The target was a bacterial zinc-binding protein.

Target sequence: MSEKKSCCCSAAPKLLFACSGGADVGALADQVARKLTADGVAKMFCLAGIGGRVSGILKTTEAASKIVAIDGCPLNCARKSLEEAGFTDFGHVQLADLGFKKGESPVTEERVMTAAMAVAPHFANLS

Starting nanobody, numbered sequentially along the chain: EVQLAESGGGLVEPGGSLRLSCAASGRTSSIDSYGWGRQAPGKQRELVATINEGGYTMYVDSVKGRFTISRDNAKNTVYLQMNSLKPEDTAVYYCNAIILRSDGTLAASWGQGTQVTVSS

The predicted pose of the binder on its target:
């Protein structure tokens, strides 16, 4: 097998999908995904593209080495969107399980960091 | 209930090393993973490293190759070996534990933090 090209696809991406819903916990899920991207843990990807079956989004997601869905909304829109598009092997974090209640969890730096620390281990590699 | 206690912080010259420890107590059998975060003056707290039950580790880009996280499950302790320290590593370092509850849900616990100062 020859070497892979050295372009953007030389390493399979680690992807995050956040529900990004309208409630405070949806905003929190969104900000957690962006924090993990900024810190270099993974790359936030477009959940709307999963829902809309956008070909390029699906193909990149199929090629991912790791997928994690973050839901702030009780309806688990990120998880369900991935499942409906045929993805079954991904990590899932529901912010309510970390004690963040809808309507009582405005986005703060401390809350973003706490949730990010709960999500980050899903991207861990054997050392 | 899990309690975390950090230790090992201090003052060190650039290029030096420190080893942080975090001892967990309470319901430690439920801990799924440990991690370290840090907060520099005037900055947001950032991720540093995590280690899960299976020994899998994650490091943020700014510390890769310099910091090593490890755990001793018999002692319920996680360590952060920090080498080649730089002034920009100056921060309060916080230990974190992610707890897997019996219903499959997660919870987080944080320590009170330990100061690391790298003076140039």
């Amino acid at each position: 097998m020859s070497e892979k090209k050295s372009c953007c696809c030389s390493a399979a991406p680690k992807l995050l999908f956040a529900c990004s819903g309208g409630a405070d916990v949806g905003a929190l899920a969104d900000q957690v995904a962006r924090k993990l991207t900024a810190d270099g843990v993974a790359k936030m990807f477009c959940l709307a593209g999963i829902g809309g079956r956008v070909s390029g989004i699906l193909k990149t997601t199929e090629a991912a080495s790791k997928i994690v869905a973050i839901d702030g909304c009780p309806l688990n829109c990120a998880r369900k969107s991935l499942e409906e598009a045929g993805f079954t092997d991904f990590g899932h974090v529901q912010l309510a399980d970390l004690g963040f209640k809808k309507g009582e969890s405005p986005v703060t730096e401390e809350r973003v960091m706490t949730a990010a620390m709960a999500v980050a281990p899903h991207f861990a590699n054997l050392s | 209930e899990v309690q975390l206690a950090e230790s090992g912080g201090g003052l060190v010259e650039p290029g030096g090393s420190l080893r942080l420890s975090c001892a967990a107590s309470g319901r430690t059998s439920s801990i799924d993973s440990y991690g370290w975060g840090r907060q520099a003056p005037g900055k947001q707290r950032e991720l540093v490293a995590t280690i899960n039950e299976g020994g899998y580790t994650m490091y943020v880009d700014s510390v890769k190759g310099r910091f090593t996280i490890s755990r001793d499950n018999a002692k319920n302790t996680v360590y952060l070996q920090m080498n080649s320290l730089k002034p920009e590593d100056t921060a309060v370092y916080y230990c974190n534990a992610i707890i897997l509850r019996s219903d499959g849900t997660l919870a987080a616990s944080w320590g009170q933090g330990t100061q690391v100062t790298v003076s140039s």

All structures and binding outcomes here were computed, and none was measured.

## Design 1: M58N/T105S/A108S

Swapping in M58N/T105S/A108S left the binder with about the same predicted affinity as the starting reference. In CDR2, M58 had packed against target V41 and A124, whereas asparagine lay against F123 and A124. In CDR3, S105 gave up threonine's contact with target D97, and S108 stayed on target T114. Framework L47 also lost target A116. The starting nanobody remained the reference.

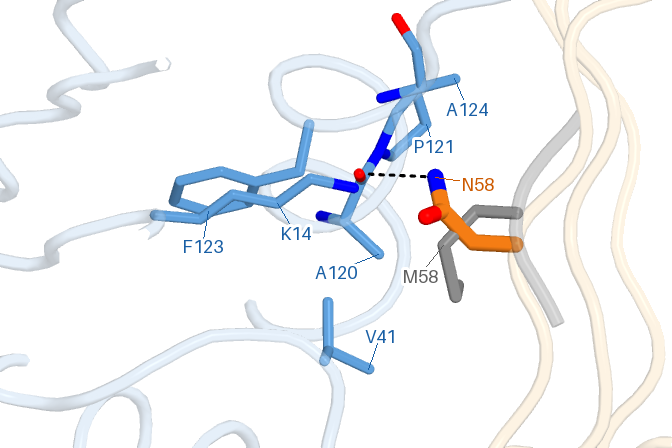
M58N near target V41, F123 and A124, with the old side chain gray, the new one orange and target residues blue, as in all close-ups. Throughout, dashed lines are the polar contacts of just the one model drawn; the text goes by what most predictions agree on, which may be fewer bonds.

## Design 2: M58D/L106E

The predicted effect of M58D/L106E on binding was strongly unfavorable. Two hydrophobic residues became acids: M58, on target V41 and A124, and CDR3 L106, on target L98. No reliable complex emerged. Burying a carboxylate against nonpolar side chains is costly, a plausible explanation, although this pair could not show which mutation mattered.

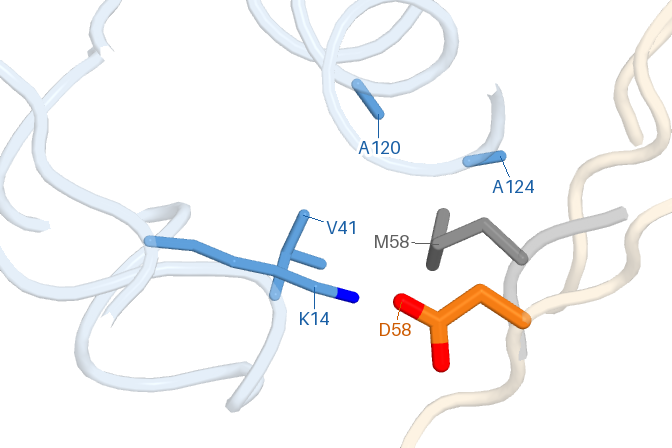
M58D with target K14, V41, A120 and A124.

## Design 3: T57I/M58D

For modelled binding to the target, T57I/M58D was very harmful. CDR2 T57 had made a backbone-to-backbone hydrogen bond with target N125 and rested on S127, at the target's C-terminus. The variant could not be placed with confidence. Isoleucine keeps the backbone groups for that bond, so suspicion fell mainly on D58, shared with design 2.

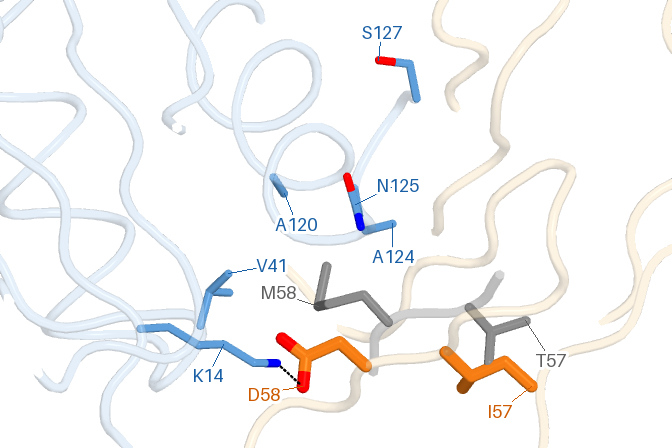
T57I/M58D with target V41, A124, N125 and S127.

## Design 4: G35S/Y56W

With G35S/Y56W, the binder's predicted hold on the target was essentially unchanged. CDR1 G35 had only grazed target M117, and serine now packed against it. Tryptophan at CDR2 position 56 covered the same target residues as tyrosine, A124, N125 and L126, so the larger ring found no new partner. Neither mutation was kept.

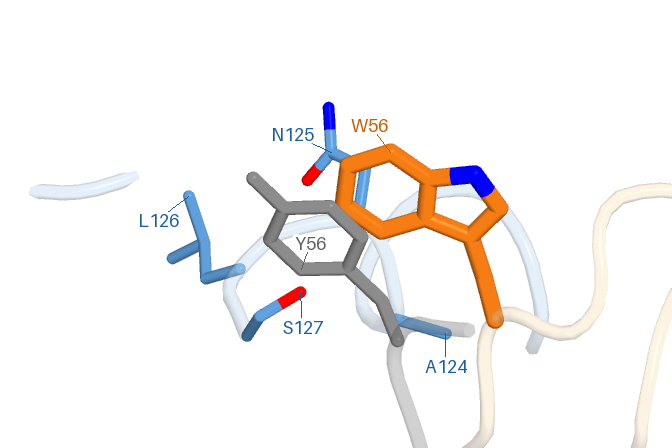
Y56W beside target A124, N125, L126 and S127.

## Design 5: S102R/L106E

Carrying S102R/L106E, the nanobody was predicted to bind more strongly than the reference. CDR3 position 102 made no lasting target contact as either serine or arginine. At 106, leucine's packing on target L98 gave way to a salt bridge between glutamate and target R111. That charge pair was the likeliest source of the gain, though it was not tested alone. The result also pointed further toward D58 as the problem in design 2. This became the reference.

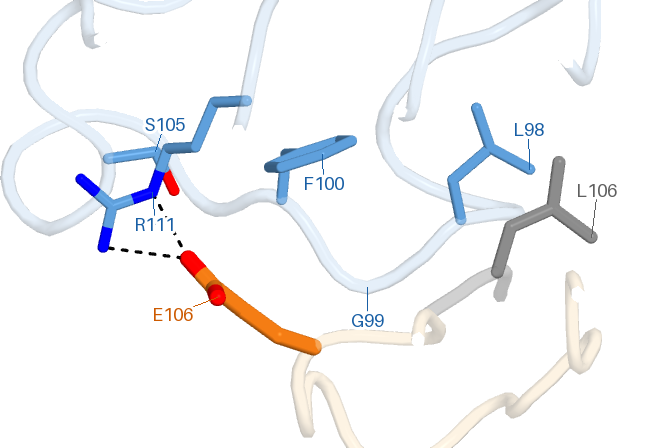
L106E with target L98, G99 and R111, the old binder laid onto the new pose.

## Design 6: M58N/A108S

Predicted binding after M58N/A108S was reduced. N58 hydrogen-bonded to the backbone of target A120 in place of methionine's packing on V41 and A124, while S108 kept alanine's contact with target T114. A polar bond may have been a poor trade for nonpolar packing, although both mutations had been tolerated in design 1, on the earlier reference.

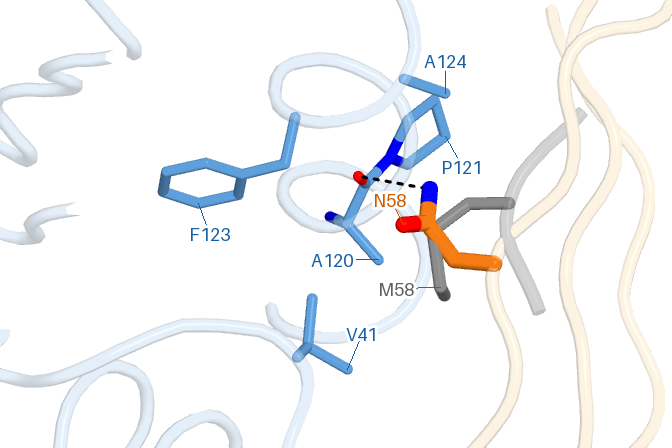
M58N with target V41, A120, F123 and A124.

## Design 7: G35S/Y56W/L100V

Swapping in G35S/Y56W/L100V left a much weaker predicted binder, with no dependable pose. In the reference, Y56 lay on target A124 and L126, G35 skimmed target M117, and CDR3 L100 only brushed target D97 and L98. The first two mutations had been neutral in design 4. Valine may have altered the CDR3 conformation, but the reference had also changed, and the contacts did not explain so large a loss.

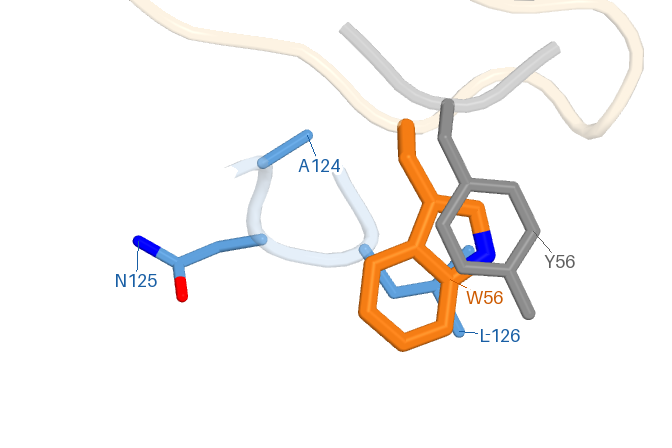
Y56W beside target A124, N125 and L126.

## Design 8: T50A/E106T/A107W

The computed effect of T50A/E106T/A107W on binding was sharply unfavorable, and the binder found no convincing placement. CDR2 T50 had packed on target M117, and E106 had paired with target R111. CDR3 A107 had sat against target L98, hydrogen-bonded backbone to backbone. Lost packing, the missing charge or crowding by tryptophan could each have contributed.

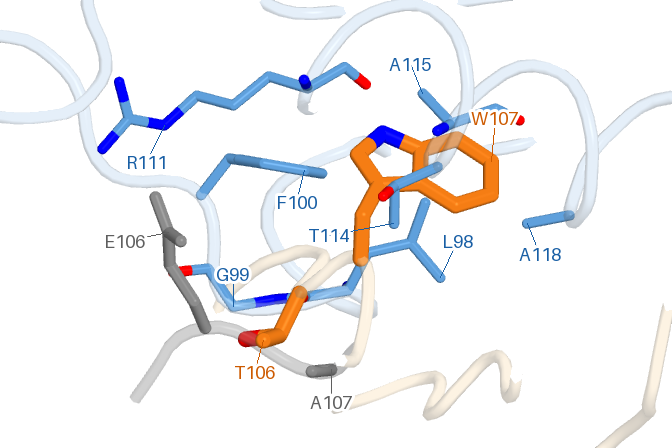
E106T/A107W near target L98, R111 and T114, the variant laid onto the earlier design's pose.

## Design 9: M58N/T105S

For predicted binding, M58N/T105S was very harmful, leaving no trustworthy model of the complex. M58 had again been packed on target V41 and A124, while T105 only grazed target L98 and G99. Asparagine at 58 had now accompanied two losses on this reference, suggesting that methionine's packing mattered here. The contacts did not explain why design 1, which contained both mutations, had fared so differently.

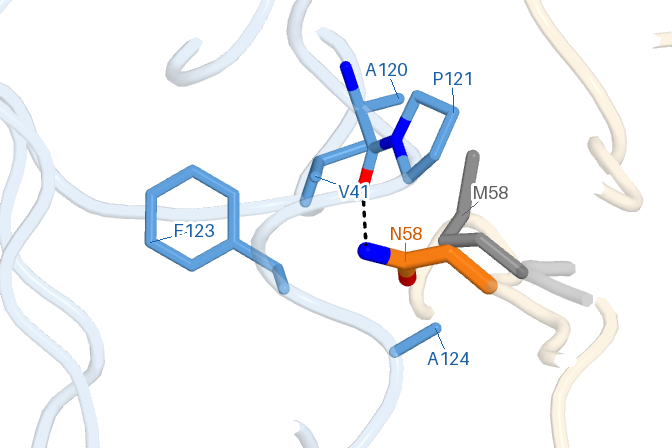
M58N with target V41, A120, F123 and A124.

## Design 10: I98L/A107D

With I98L/A107D, the modelled hold on the target loosened. Leucine at CDR3 position 98 packed on target A118, as isoleucine had. D107, however, lost both the backbone hydrogen bond and the packing that alanine had made with target L98, and binder L47 came off target A116. A charged side chain probably suited this close, nonpolar approach poorly.

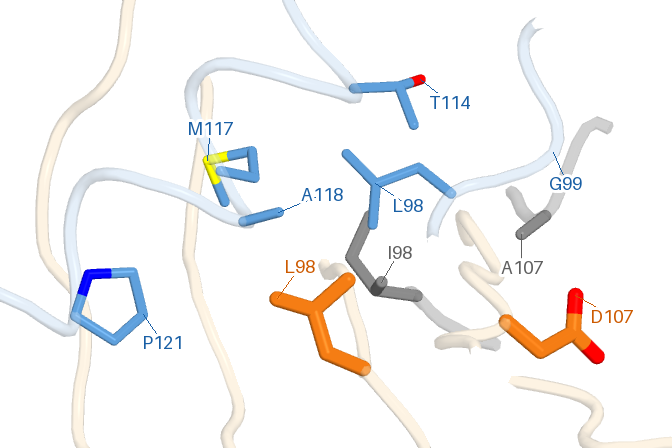
I98L/A107D with target L98, T114, M117 and A118.

## Design 11: G35Y/N96F

Carrying G35Y/N96F, the nanobody was expected to bind far more weakly than the reference, and its position on the target was unresolved. G35 and CDR3 N96 both faced target M117, the first only lightly. Aromatic rings often pack well with methionine, but two of them probably overfilled the space against this helix.

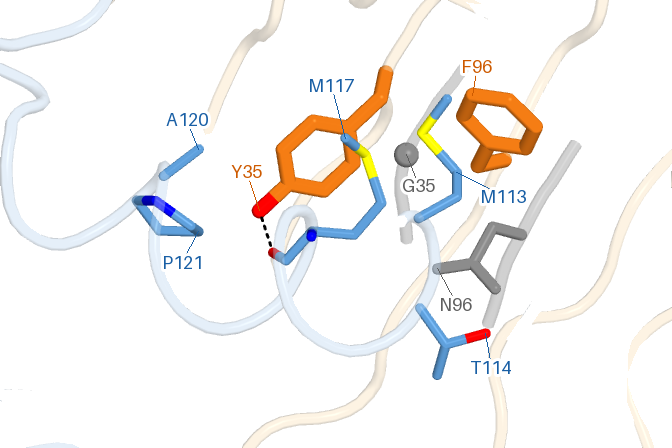
G35Y/N96F with target M113, T114, M117 and A120.

## Design 12: G35N/I98A/A108S

Computed binding after G35N/I98A/A108S was greatly reduced, with no reliable pose. All three positions had faced one target helix: G35 near M117, I98 on A118 and A108 on T114. Trimming isoleucine to alanine may have left a gap, and asparagine may have crowded the spot where glycine had been. Neither effect was isolated.

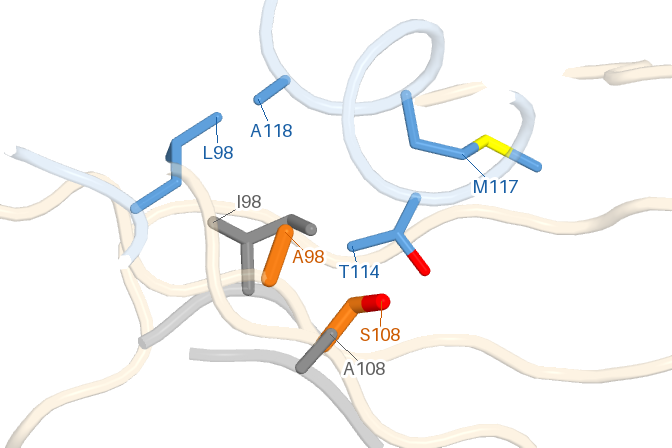
I98A/A108S near target T114, M117 and A118, the variant laid onto the earlier design's pose.

## Design 13: M58I/T105S/A107T

Swapping in M58I/T105S/A107T lowered the predicted affinity. I58 retained target V41 and A124 and added F123, and S105 packed on target D97. T107, though, lost the backbone bond to target L98 and scarcely reached that residue, while binder L47 lost target A116. As in design 10, replacing A107 coincided with a retreat from target L98, suggesting little room for more than a methyl group.

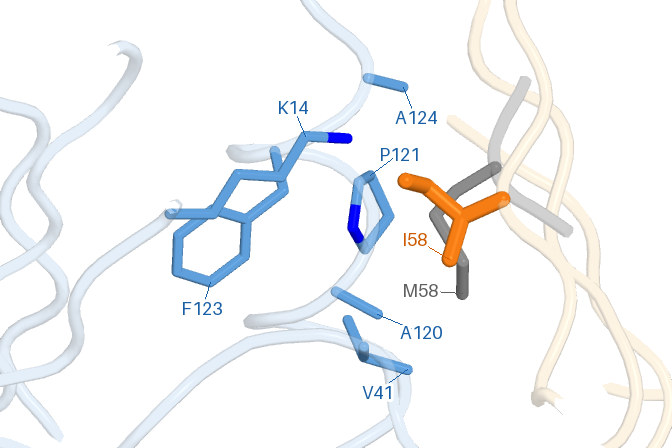
M58I with target V41, A120, F123 and A124.

## Design 14: G55A/N96F/R101K

The modelled effect of G55A/N96F/R101K on binding was unfavorable. CDR2 A55 gained a backbone hydrogen bond to target S127, F96 stayed on target M117, and CDR3 K101 lost arginine's faint contact with target A96 and D97. In the framework, L47 lost target A116 and W110 lost a hydrogen bond to target T114. The phenyl ring may have shifted the binder along this helix, although the mutations were not separated.

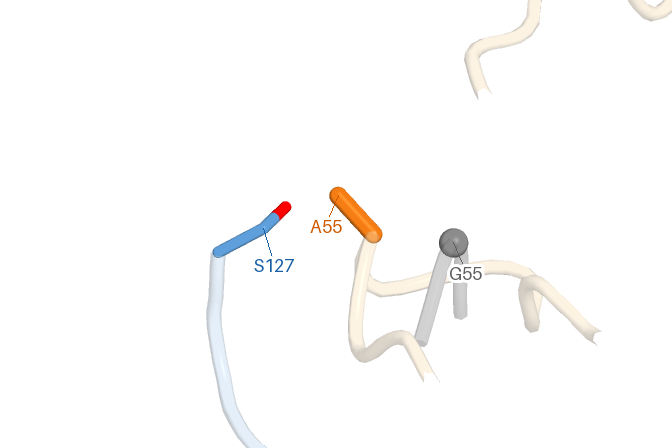
G55A beside target S127.

## Design 15: D32A/N52D/A108S

For predicted binding, D32A/N52D/A108S was highly beneficial. The mutated sites explained little: CDR1 position 32 made no steady contact before or after, CDR2 D52 lost asparagine's slight touch on target P121, and S108 stayed on target T114. The gains lay elsewhere. L47 packed on target D39, M58 reached target F123, and framework D61 formed a backbone-to-backbone hydrogen bond with target G40, although W110 lost its bond to target T114.

The binder appeared to have reseated itself slightly. A108S had already appeared in neutral and weaker designs, and no single mutation could be credited. All three were carried into the new reference.

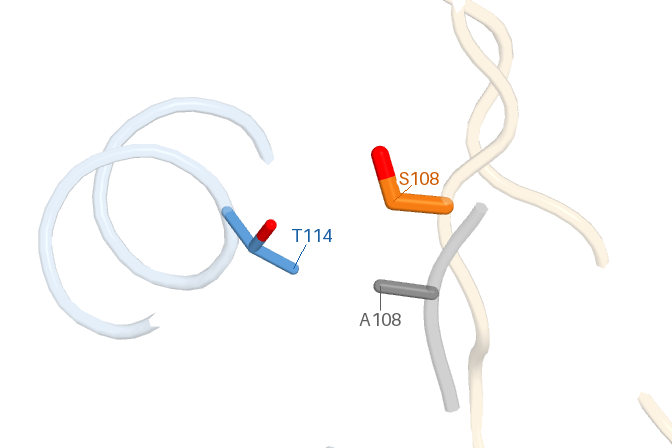
A108S beside target T114.

## Design 16: T50S/Y56F

With T50S/Y56F, the predicted grip on the target loosened. T50 had packed on target P121 in the new reference, whereas serine only brushed A120 and P121. F56 kept tyrosine's contacts with target N125 and L126 and added A124. Threonine's missing methyl was the more visible deficit, though the lost tyrosine hydroxyl could also have mattered.

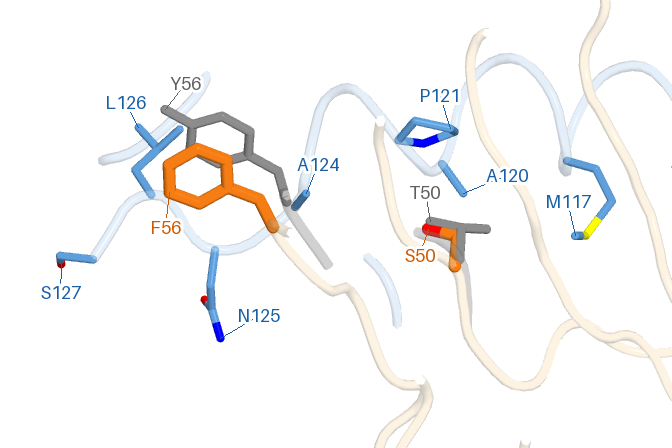
T50S/Y56F with target A120, P121, A124, N125 and L126.

## Design 17: G55V/N96I/I98W

Carrying G55V/N96I/I98W, the nanobody was predicted to be a far weaker binder than the reference, and no credible complex formed in the model. G55 had bonded through its backbone to target S127, N96 had packed on target M117, and I98 on M117 and A118. Each replacement added bulk or branching, so crowding at the helix or strain in the CDR2 turn was plausible.

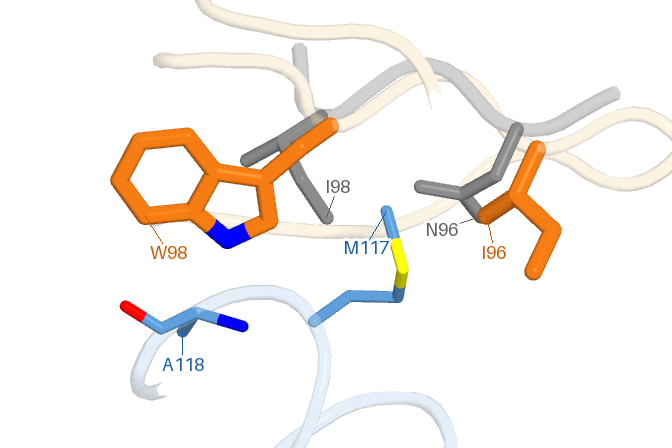
N96I/I98W with target M117 and A118.

## Design 18: Y56S/S108V

Modelled binding after Y56S/S108V was much reduced. S56 kept target L126 but lost N125, while V108 still packed on target T114. M58 lost target A120 and F123, and the bond between D61 and target G40 disappeared, undoing much of what design 15 had gained. The ring at 56 may have helped seat CDR2, though a contribution from valine could not be excluded.

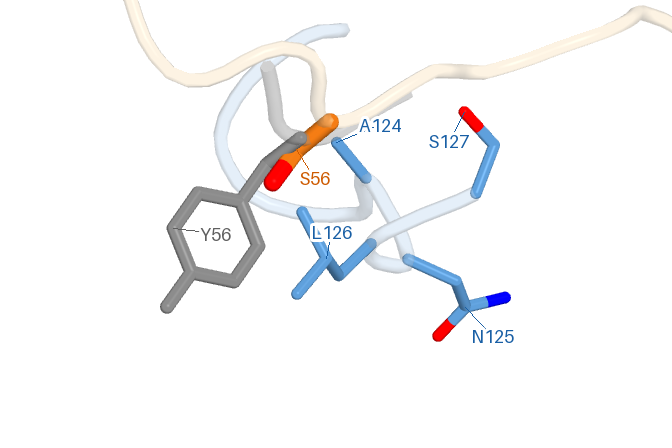
Y56S beside target A124, N125, L126 and S127.

## What the predictions favor

The best was design 15, carrying D32A/N52D/S102R/L106E/A108S relative to the start. It was predicted to bind far better than the starting nanobody, with a moderately confident interface.

Final sequence: EVQLAESGGGLVEPGGSLRLSCAASGRTSSIASYGWGRQAPGKQRELVATIDEGGYTMYVDSVKGRFTISRDNAKNTVYLQMNSLKPEDTAVYYCNAIILRRDGTEASSWGQGTQVTVSS

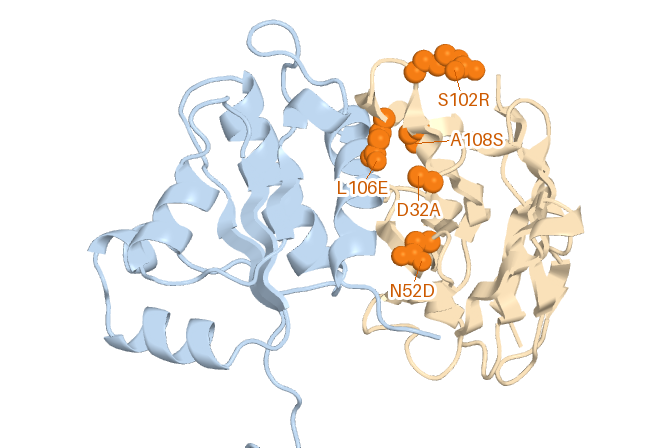
The whole final complex, with the target pale blue, the binder pale orange and the side chains that differ from the start as orange spheres.

The predictions favored close, largely nonpolar packing on the target helix running from M113 to P121. Binder R45, L47 and W110 covered target M113, and L47, N96, I98 and W110 surrounded M117. T50 met target P121, and a small residue at 108 met T114. The framework also supplied backbone hydrogen bonds, from R45 to target K35, L47 to D39 and D61 to G40.

At the target's C-terminal tail, the favored CDR2 had an aromatic ring at 56, backbone bonds from G55 to target S127 and T57 to N125, and methionine at 58 against target V41, A120, F123 and A124. In CDR3, the predictions favored alanine at 107 and glutamate at 106. That glutamate arrived with a salt bridge to target R111, but in the final model it packed on target L98 and bonded to the D97 backbone instead, so the charge pair remained uncertain.

The predictions argued against aspartate at binder position 58, and against asparagine there once S102R/L106E was present. They also disfavored designs with bulky residues at 35 or 96, large size changes at 98, anything bigger than alanine at 107, or smaller side chains at 50 or serine at 56. Every mutation was tested in combination, so these preferences remained inferences.